# Side-chain swaps in a minibinder against a BLUF domain protein

The starting design was an 85-residue minibinder, modelled with its four-stranded sheet against a BLUF domain-containing protein from Burkholderiales and its two helices adding further contacts.

Target sequence: MSDQHPLEAIVYVSASVQPMGDGRLEALLVEARRLNLESGVTGALIYSDGVFMQYFEGEPGPMAQTYERIRKSRQHSRLVELMNEPIGAREFPDWHMALAQPSQSELLAISTANWVVEGARSRARASARSQGSGGLTLLRDFWRRRGSTG

Starting binder: MSMREKIKKAVRESGKEEGIDAEIGNIYDQGLMFFIVMVYDKKTGNNYLALVFFDKKDLDKKPDVLLIKVTEEEAKEVDESLKKQ

Modelled complex:
């Protein structure tokens, strides 16, 4: 229908409370994906060596509820918000909270990138792919490299 | 108190909570109250990266701090990358 629905995106990094074996990560993903589908939230979760990084996006109400749940989760601690901004369109509209487990070096490269959208006061800057956010660009490129793993 | 001193205080306090005797290295302003801090633990010799995020509506509120233990090589790579910005 209309693309006039307001959208937000959030990126955070956090410390896992316990090491995440494949069974724990899979269980977390199943629950998160179910809740995200119900709320219209899309995004990706990255885990490496005790560190979570997540990008998620959706409408403001569902996003506020989702973020509150995430902050209260006992799966992690020390949450650091990298980005919390209105967005014009979804970055990952087809992703039902995908999971990746890269090296720590790859996670550090993405998480320490520039997450500031230049010209945040101007909508014209939101359409400039190379001038948006270095972090979003790296995240998008990271997932593109993995796109054949379906 | 300057932003730099607030960052150092927050990192040292978070480090103390985790048993780290933090020596503060380079501080990189990533914009929107987000900072990346190179940290060395004087007690163990381990390197850390501190991700620090302040609430832009209330700078006196305790910031969120995440300390990530990194290898010496990872620390050098991140530091070199951030210097180029």
């Amino acid at each position: 229908m209309s693309d006039q629905h307001p959208l937000e995106a959030i990126v955070y990094v956090s410390a896992s409370v316990q090491p995440m074996g494949d069974g724990r990560l899979e269980a977390l993903l199943v629950e998160a994906r179910r809740l995200n589908l119900e709320s219209g939230v899309t995004g990706a979760l990255i885990y490496s060596d005790g560190v979570f990084m997540q990008y998620f996006e959706g409408e403001p109400g569902p996003m506020a509820q989702t973020y509150e749940r995430i902050r209260k989760s006992r799966q992690h601690s020390r949450l650091v918000e990298l980005m919390n901004e209105p967005i014009g369109a979804r970055e990952f509209p087809d992703w039902h909270m995908a999971l990746a487990q890269p090296s720590q070096s790859e996670l550090l490269a993405i998480s320490t990138a520039n997450w500031v959208v230049e010209g945040a006061r101007s909508r014209a800057r939101a359409s400039a792919r190379s001038q948006g956010s270095g972090g979003l660009t790296l995240l998008r490129d990271f997932w593109r490299r993995r796109g054949s793993t379906g | 108190m300057s932003m730099r001193e607030k960052i150092k205080k927050a990192v040292r306090e978070s480090g103390k909570e985790e048993g780290i005797d933090a020596e503060i290295g380079n501080i990189y302003d990533q914009g929107l109250m987000f900072f990346i801090v190179m940290v060395y633990d004087k007690k163990t010799g381990n390197n850390y990266l501190a991700l620090v995020f302040f609430d832009k509506k209330d700078l006196d509120k305790k910031p969120d701090v995440l300390l990530i233990k990194v290898t010496e090589e990872e620390a050098k790579e991140v530091d070199e990358s951030l210097k180029k910005q």

All structures and outcomes here were computed rather than measured, with each effect judged by comparing how a structure prediction model rated the interfaces.

The binder's Phe34, Leu51, Phe53, Asp64 and Leu66 lay against the target's strands, around Val13 and Val80 to Leu82. Its Ile36, Ile68, Val70, Glu74 and Val78 met the target helix bearing Leu108 and Thr112, and its Lys69 backbone hydrogen-bonded to Gln104 of that helix. Binder Gln30 and Leu32 reached the loop beyond, while binder Glu17 and Glu18 formed salt bridges with target Arg78.

Each variant carried one swap and was compared with the incumbent, the best design up to that point.

## 1. Q30K

Gln30, on the binder's first strand, hydrogen-bonded to the backbone of target Thr112 and Ala113. With lysine there, the variant scored about level with the starting design, which remained the incumbent. Lys30 kept the bond to Thr112 alone, suggesting that a long hydrogen-bond donor reaching that backbone was sufficient.

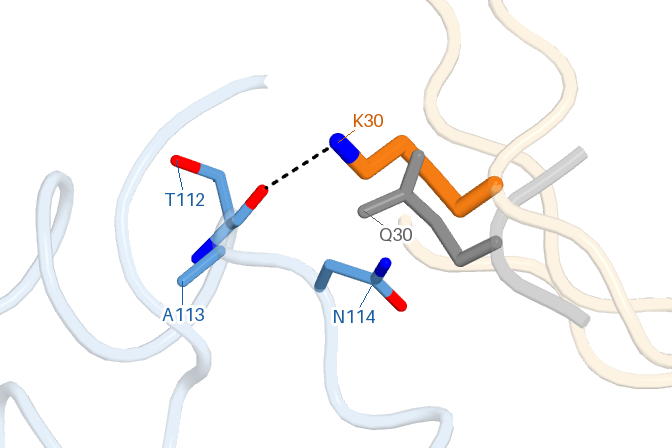
Q30K beside target Thr112, Ala113 and Asn114, with the old side chain gray, the new one orange and target residues blue. Throughout, dashed lines are the polar contacts of just the one model drawn; the discussion ignores those that don't recur across predictions.

## 2. E74Y

In the binder's second helix, Glu74 hydrogen-bonded to target Gln104 and rested against Leu108. The calculation strongly disfavored tyrosine. No reliable pose emerged, so I could only infer that a bulky, neutral ring was a poor substitute for the carboxylate.

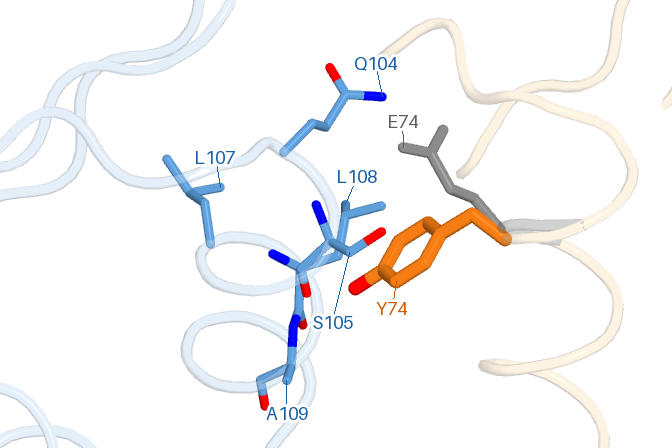
E74Y laid onto the incumbent's pose, near target Gln104, Ser105 and Leu108.

## 3. E74R

This swap put arginine in place of the same binder glutamate, the partner of target Gln104 and Leu108. Predicted binding was far weaker, and the model could not place the binder with confidence. Arginine reverses the charge and donates hydrogen bonds where glutamate accepts them, and either difference may have mattered.

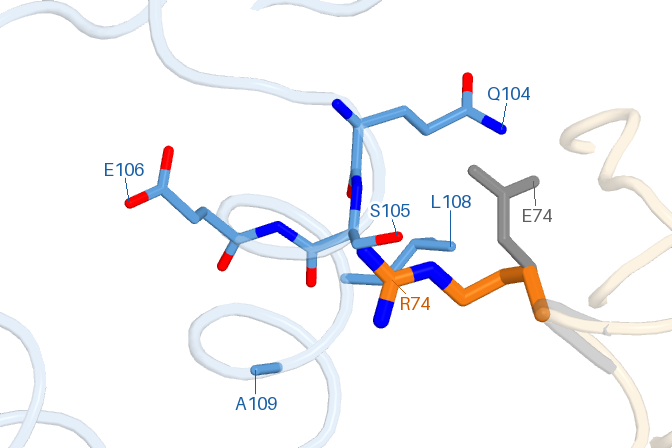
E74R superimposed on the incumbent's pose, with target Gln104, Ser105, Glu106 and Leu108.

## 4. S81R

Ser81, farther along the binder's second helix, had no consistent contact with the target. The arginine variant scored above the starting design and became the incumbent. Arg81 hydrogen-bonded to both the backbone and the side chain of target Thr112, probably by spanning a gap too wide for serine.

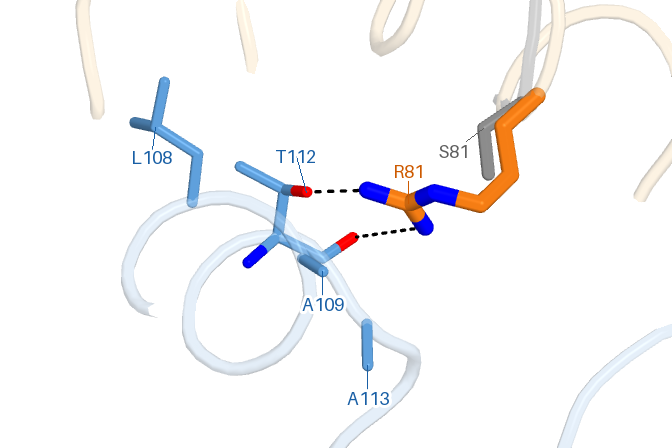
S81R beside target Leu108, Ala109, Thr112 and Ala113.

## 5. R81L

Leucine replaced the binder's new Arg81, which hydrogen-bonded to target Thr112. The predicted effect was strongly negative, with no trustworthy pose, so arginine stayed. A leucine side chain cannot make those bonds, though serine had not made them either; a hydrophobic group here may have carried a cost of its own.

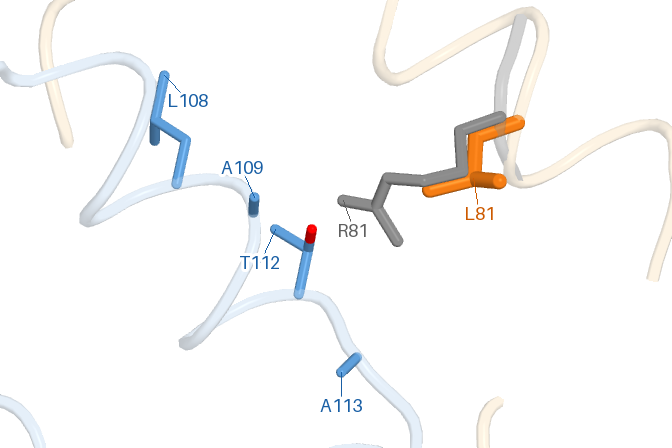
R81L with target Ala109, Thr112 and Ala113.

## 6. Q30S

The binder's Gln30, which reached the target backbone at Thr112, was shortened to serine. This variant scored far below the incumbent, and its placement was uncertain. Since lysine had been tolerated, the likeliest explanation was that serine, although polar, fell short of the backbone.

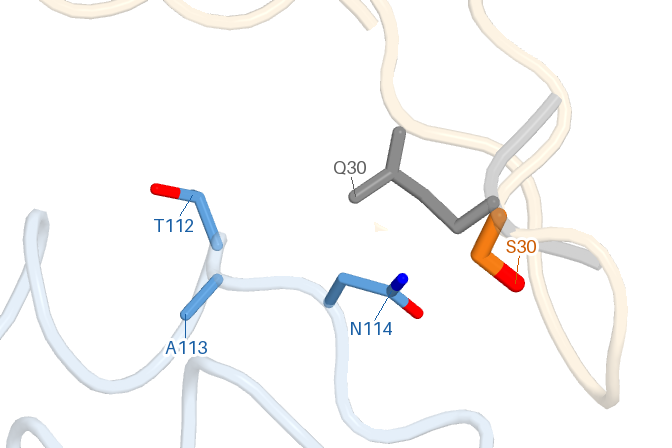
Q30S next to target Thr112, Ala113 and Asn114.

## 7. V70W

Val70, in the binder loop after the fourth strand, leaned on target Leu108. Tryptophan made predicted binding much weaker. The model gave no dependable arrangement to inspect, but the indole was plausibly too large for a spot shared with the binder's Ile68 and Glu74.

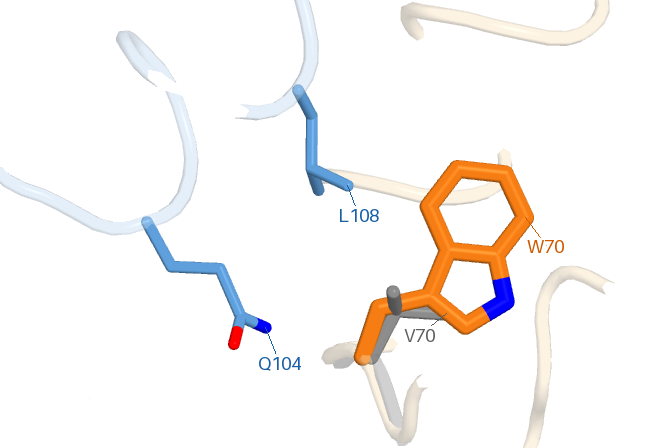
V70W laid onto the incumbent's pose, beside target Gln104 and Leu108.

## 8. L82E

The binder's Leu82, near the end of its second helix, only grazed target Thr112. Glutamate was heavily disfavored by the calculation and left the pose unresolved. So faint a contact did not explain the result; perhaps leucine helped seat the helix against the binder's own sheet.

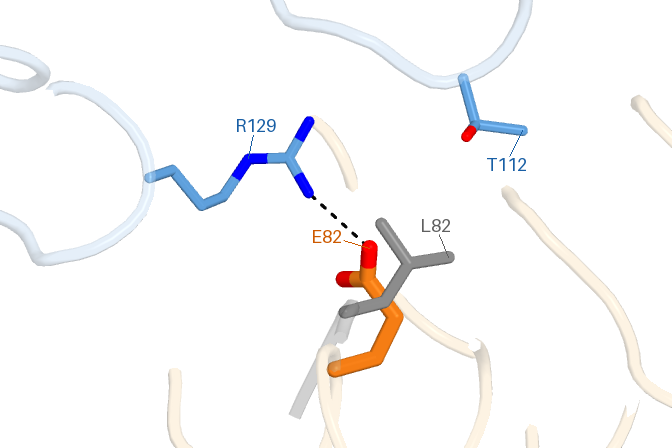
L82E with target Thr112 and Arg129.

## 9. L32I

Leu32, in a binder loop, sat against target Val116 and was swapped for its isomer. The variant scored far below the incumbent. Ile32 still met Val116, while elsewhere binder Leu66 lost its contact with target Arg78. Branching nearer the backbone may have shifted how the binder sat, although the local contacts offered no clear explanation.

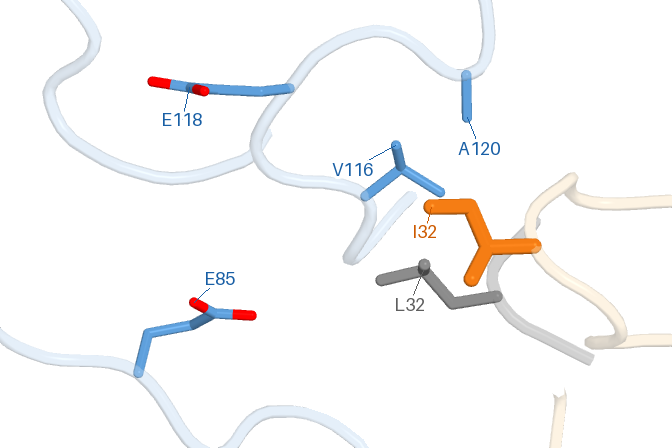
L32I among target Glu85, Val116, Glu118 and Ala120.

## 10. L66W

On the binder's fourth strand, Leu66 nestled against target Val13, Ser14, Ala15 and Arg78. Tryptophan had a large negative predicted effect. No convincing complex was modelled, as might be expected if this site had room for leucine but not for a fused ring system.

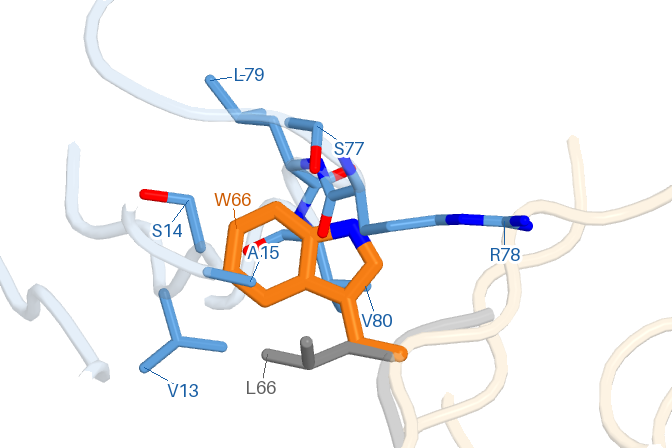
L66W superimposed on the incumbent's pose, with target Val13, Ser14, Ala15, Arg78 and Val80.

## 11. E77K

Glu77, in the binder's second helix, made only glancing contact with target Ser105. Predicted binding was weaker with lysine, which found no lasting partner on the target. The contacts said little about why, and the charge reversal may have acted at longer range or within the binder.

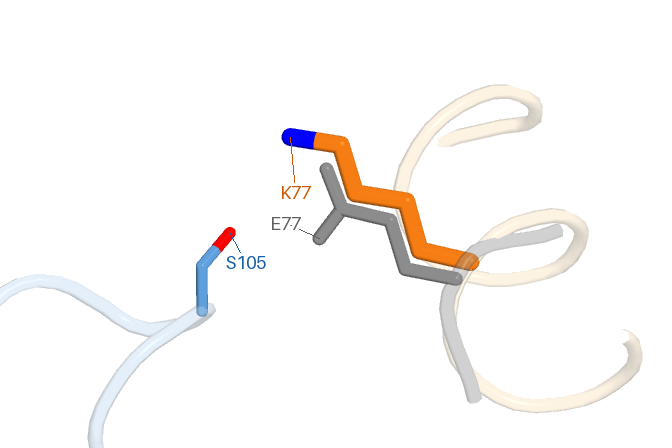
E77K near target Ser105.

## 12. I36T

Ile36, on the binder's second strand, pressed against target Thr112. The calculation disfavored threonine in its place. Thr36 scarcely reached Thr112, suggesting that the smaller, more polar side chain gave up useful nonpolar packing.

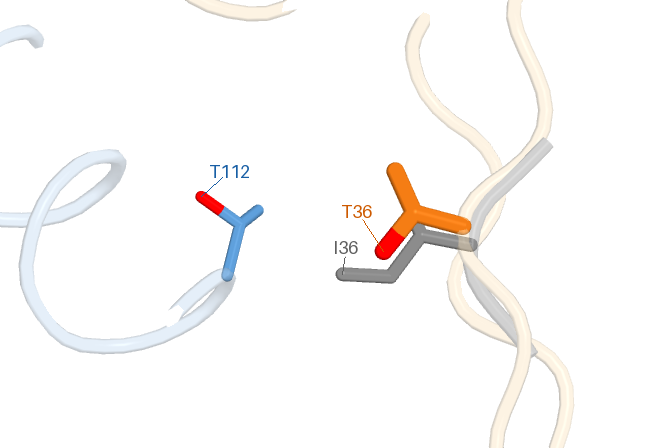
I36T beside target Thr112.

## 13. E74Q

In the incumbent, binder Glu74 hydrogen-bonded to target Gln104 and Ser105 and lay against Gln104 and Leu108. The glutamine variant scored below it. Gln74 retained the Ser105 bond and the Leu108 contact but lost Gln104. The setback was smaller than with tyrosine or arginine, which suggested that glutamate's shape and its carboxylate both contributed.

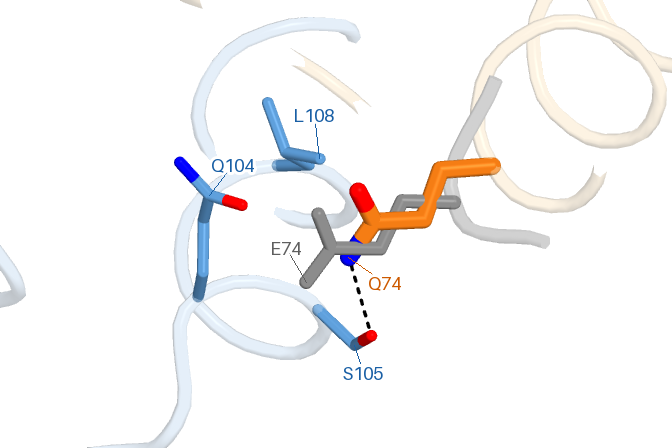
E74Q with target Gln104, Ser105 and Leu108.

## 14. I68Q

From the binder's fourth strand, Ile68 bridged target Val51 and Leu108. With glutamine, predicted binding was far weaker. Gln68 touched only Val51; binder Leu66 also lost target Arg78, which gained a hydrogen bond to the backbone of binder Val65. A polar amide probably suited this hydrophobic patch poorly, and the new bond evidently did not compensate.

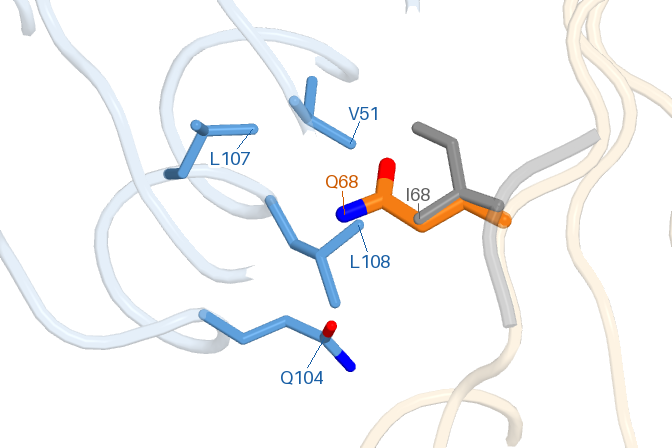
I68Q among target Val51, Gln104, Leu107 and Leu108.

## 15. F53K

Phe53, on the binder's third strand, laid its ring against target Glu81. Lysine was strongly favored by the calculation, and this variant, still carrying Arg81, became the incumbent. Lys53 hydrogen-bonded to the backbone of target Glu81. The amine likely satisfied an exposed carbonyl that phenylalanine could not, and a positive charge near an acidic residue may have helped, although no salt bridge was seen.

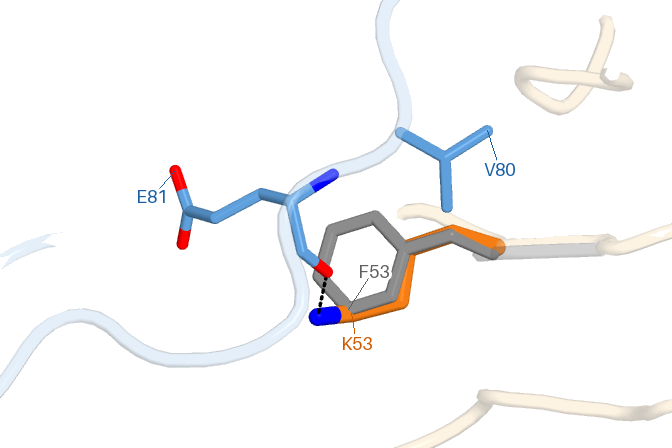
F53K beside target Val80 and Glu81.

## 16. L49I

Leu49, also on the binder's third strand, lightly brushed target Leu108 and Thr112. The predicted effect of isoleucine was essentially neutral, and the incumbent was kept. Ile49 just skimmed Leu108, consistent with a marginal contact that either isomer could supply.

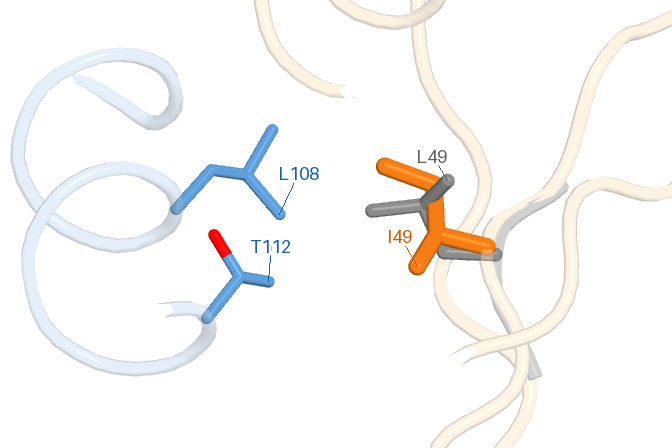
L49I with target Leu108 and Thr112.

## The best design

The best design was variant 15, which combined S81R and F53K and scored far above the start.

Final binder: MSMREKIKKAVRESGKEEGIDAEIGNIYDQGLMFFIVMVYDKKTGNNYLALVKFDKKDLDKKPDVLLIKVTEEEAKEVDERLKKQ

Its interface was predicted with confidence and kept most of the original packing. Besides the hydrogen bonds from the swapped residues, it showed bonds from binder Ser14 to target Arg78 and from binder Glu74 to target Ser105, while binder Gln30 held the target backbone at Thr112 only.

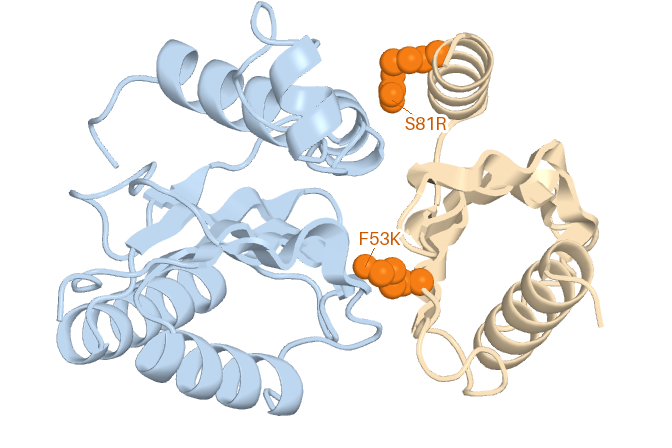
The final complex, with the target pale blue, the binder pale orange and the side chains changed by S81R and F53K as orange spheres.

## What this target wants from a binder

The predictions favored long hydrogen-bond donors that could reach the target's backbone: lysine at binder position 53 for target Glu81, and arginine at 81 with glutamine or lysine at 30 for target Thr112. At binder position 74, facing target Gln104 and Ser105, they preferred glutamate to every alternative tried.

For packing, they favored medium-sized aliphatic side chains on the binder: Leu66 by target Val13 to Ala15, Ile68 and Val70 on target Leu108, Ile36 on target Thr112, and Leu32 on target Val116. The binder's Phe34 and Val78 also packed at the interface, and its Glu17 and Glu18 paired with target Arg78, but none of these was varied.

The calculations argued against large rings at binder positions 66, 70 and 74, polar replacements at 36 and 68, a short side chain at 30, leucine at 81, and positive charge at 74 or 77. They also disfavored isoleucine at 32 and glutamate at 82, so neither a conservative swap nor a faint contact was a guarantee that predicted binding would be preserved.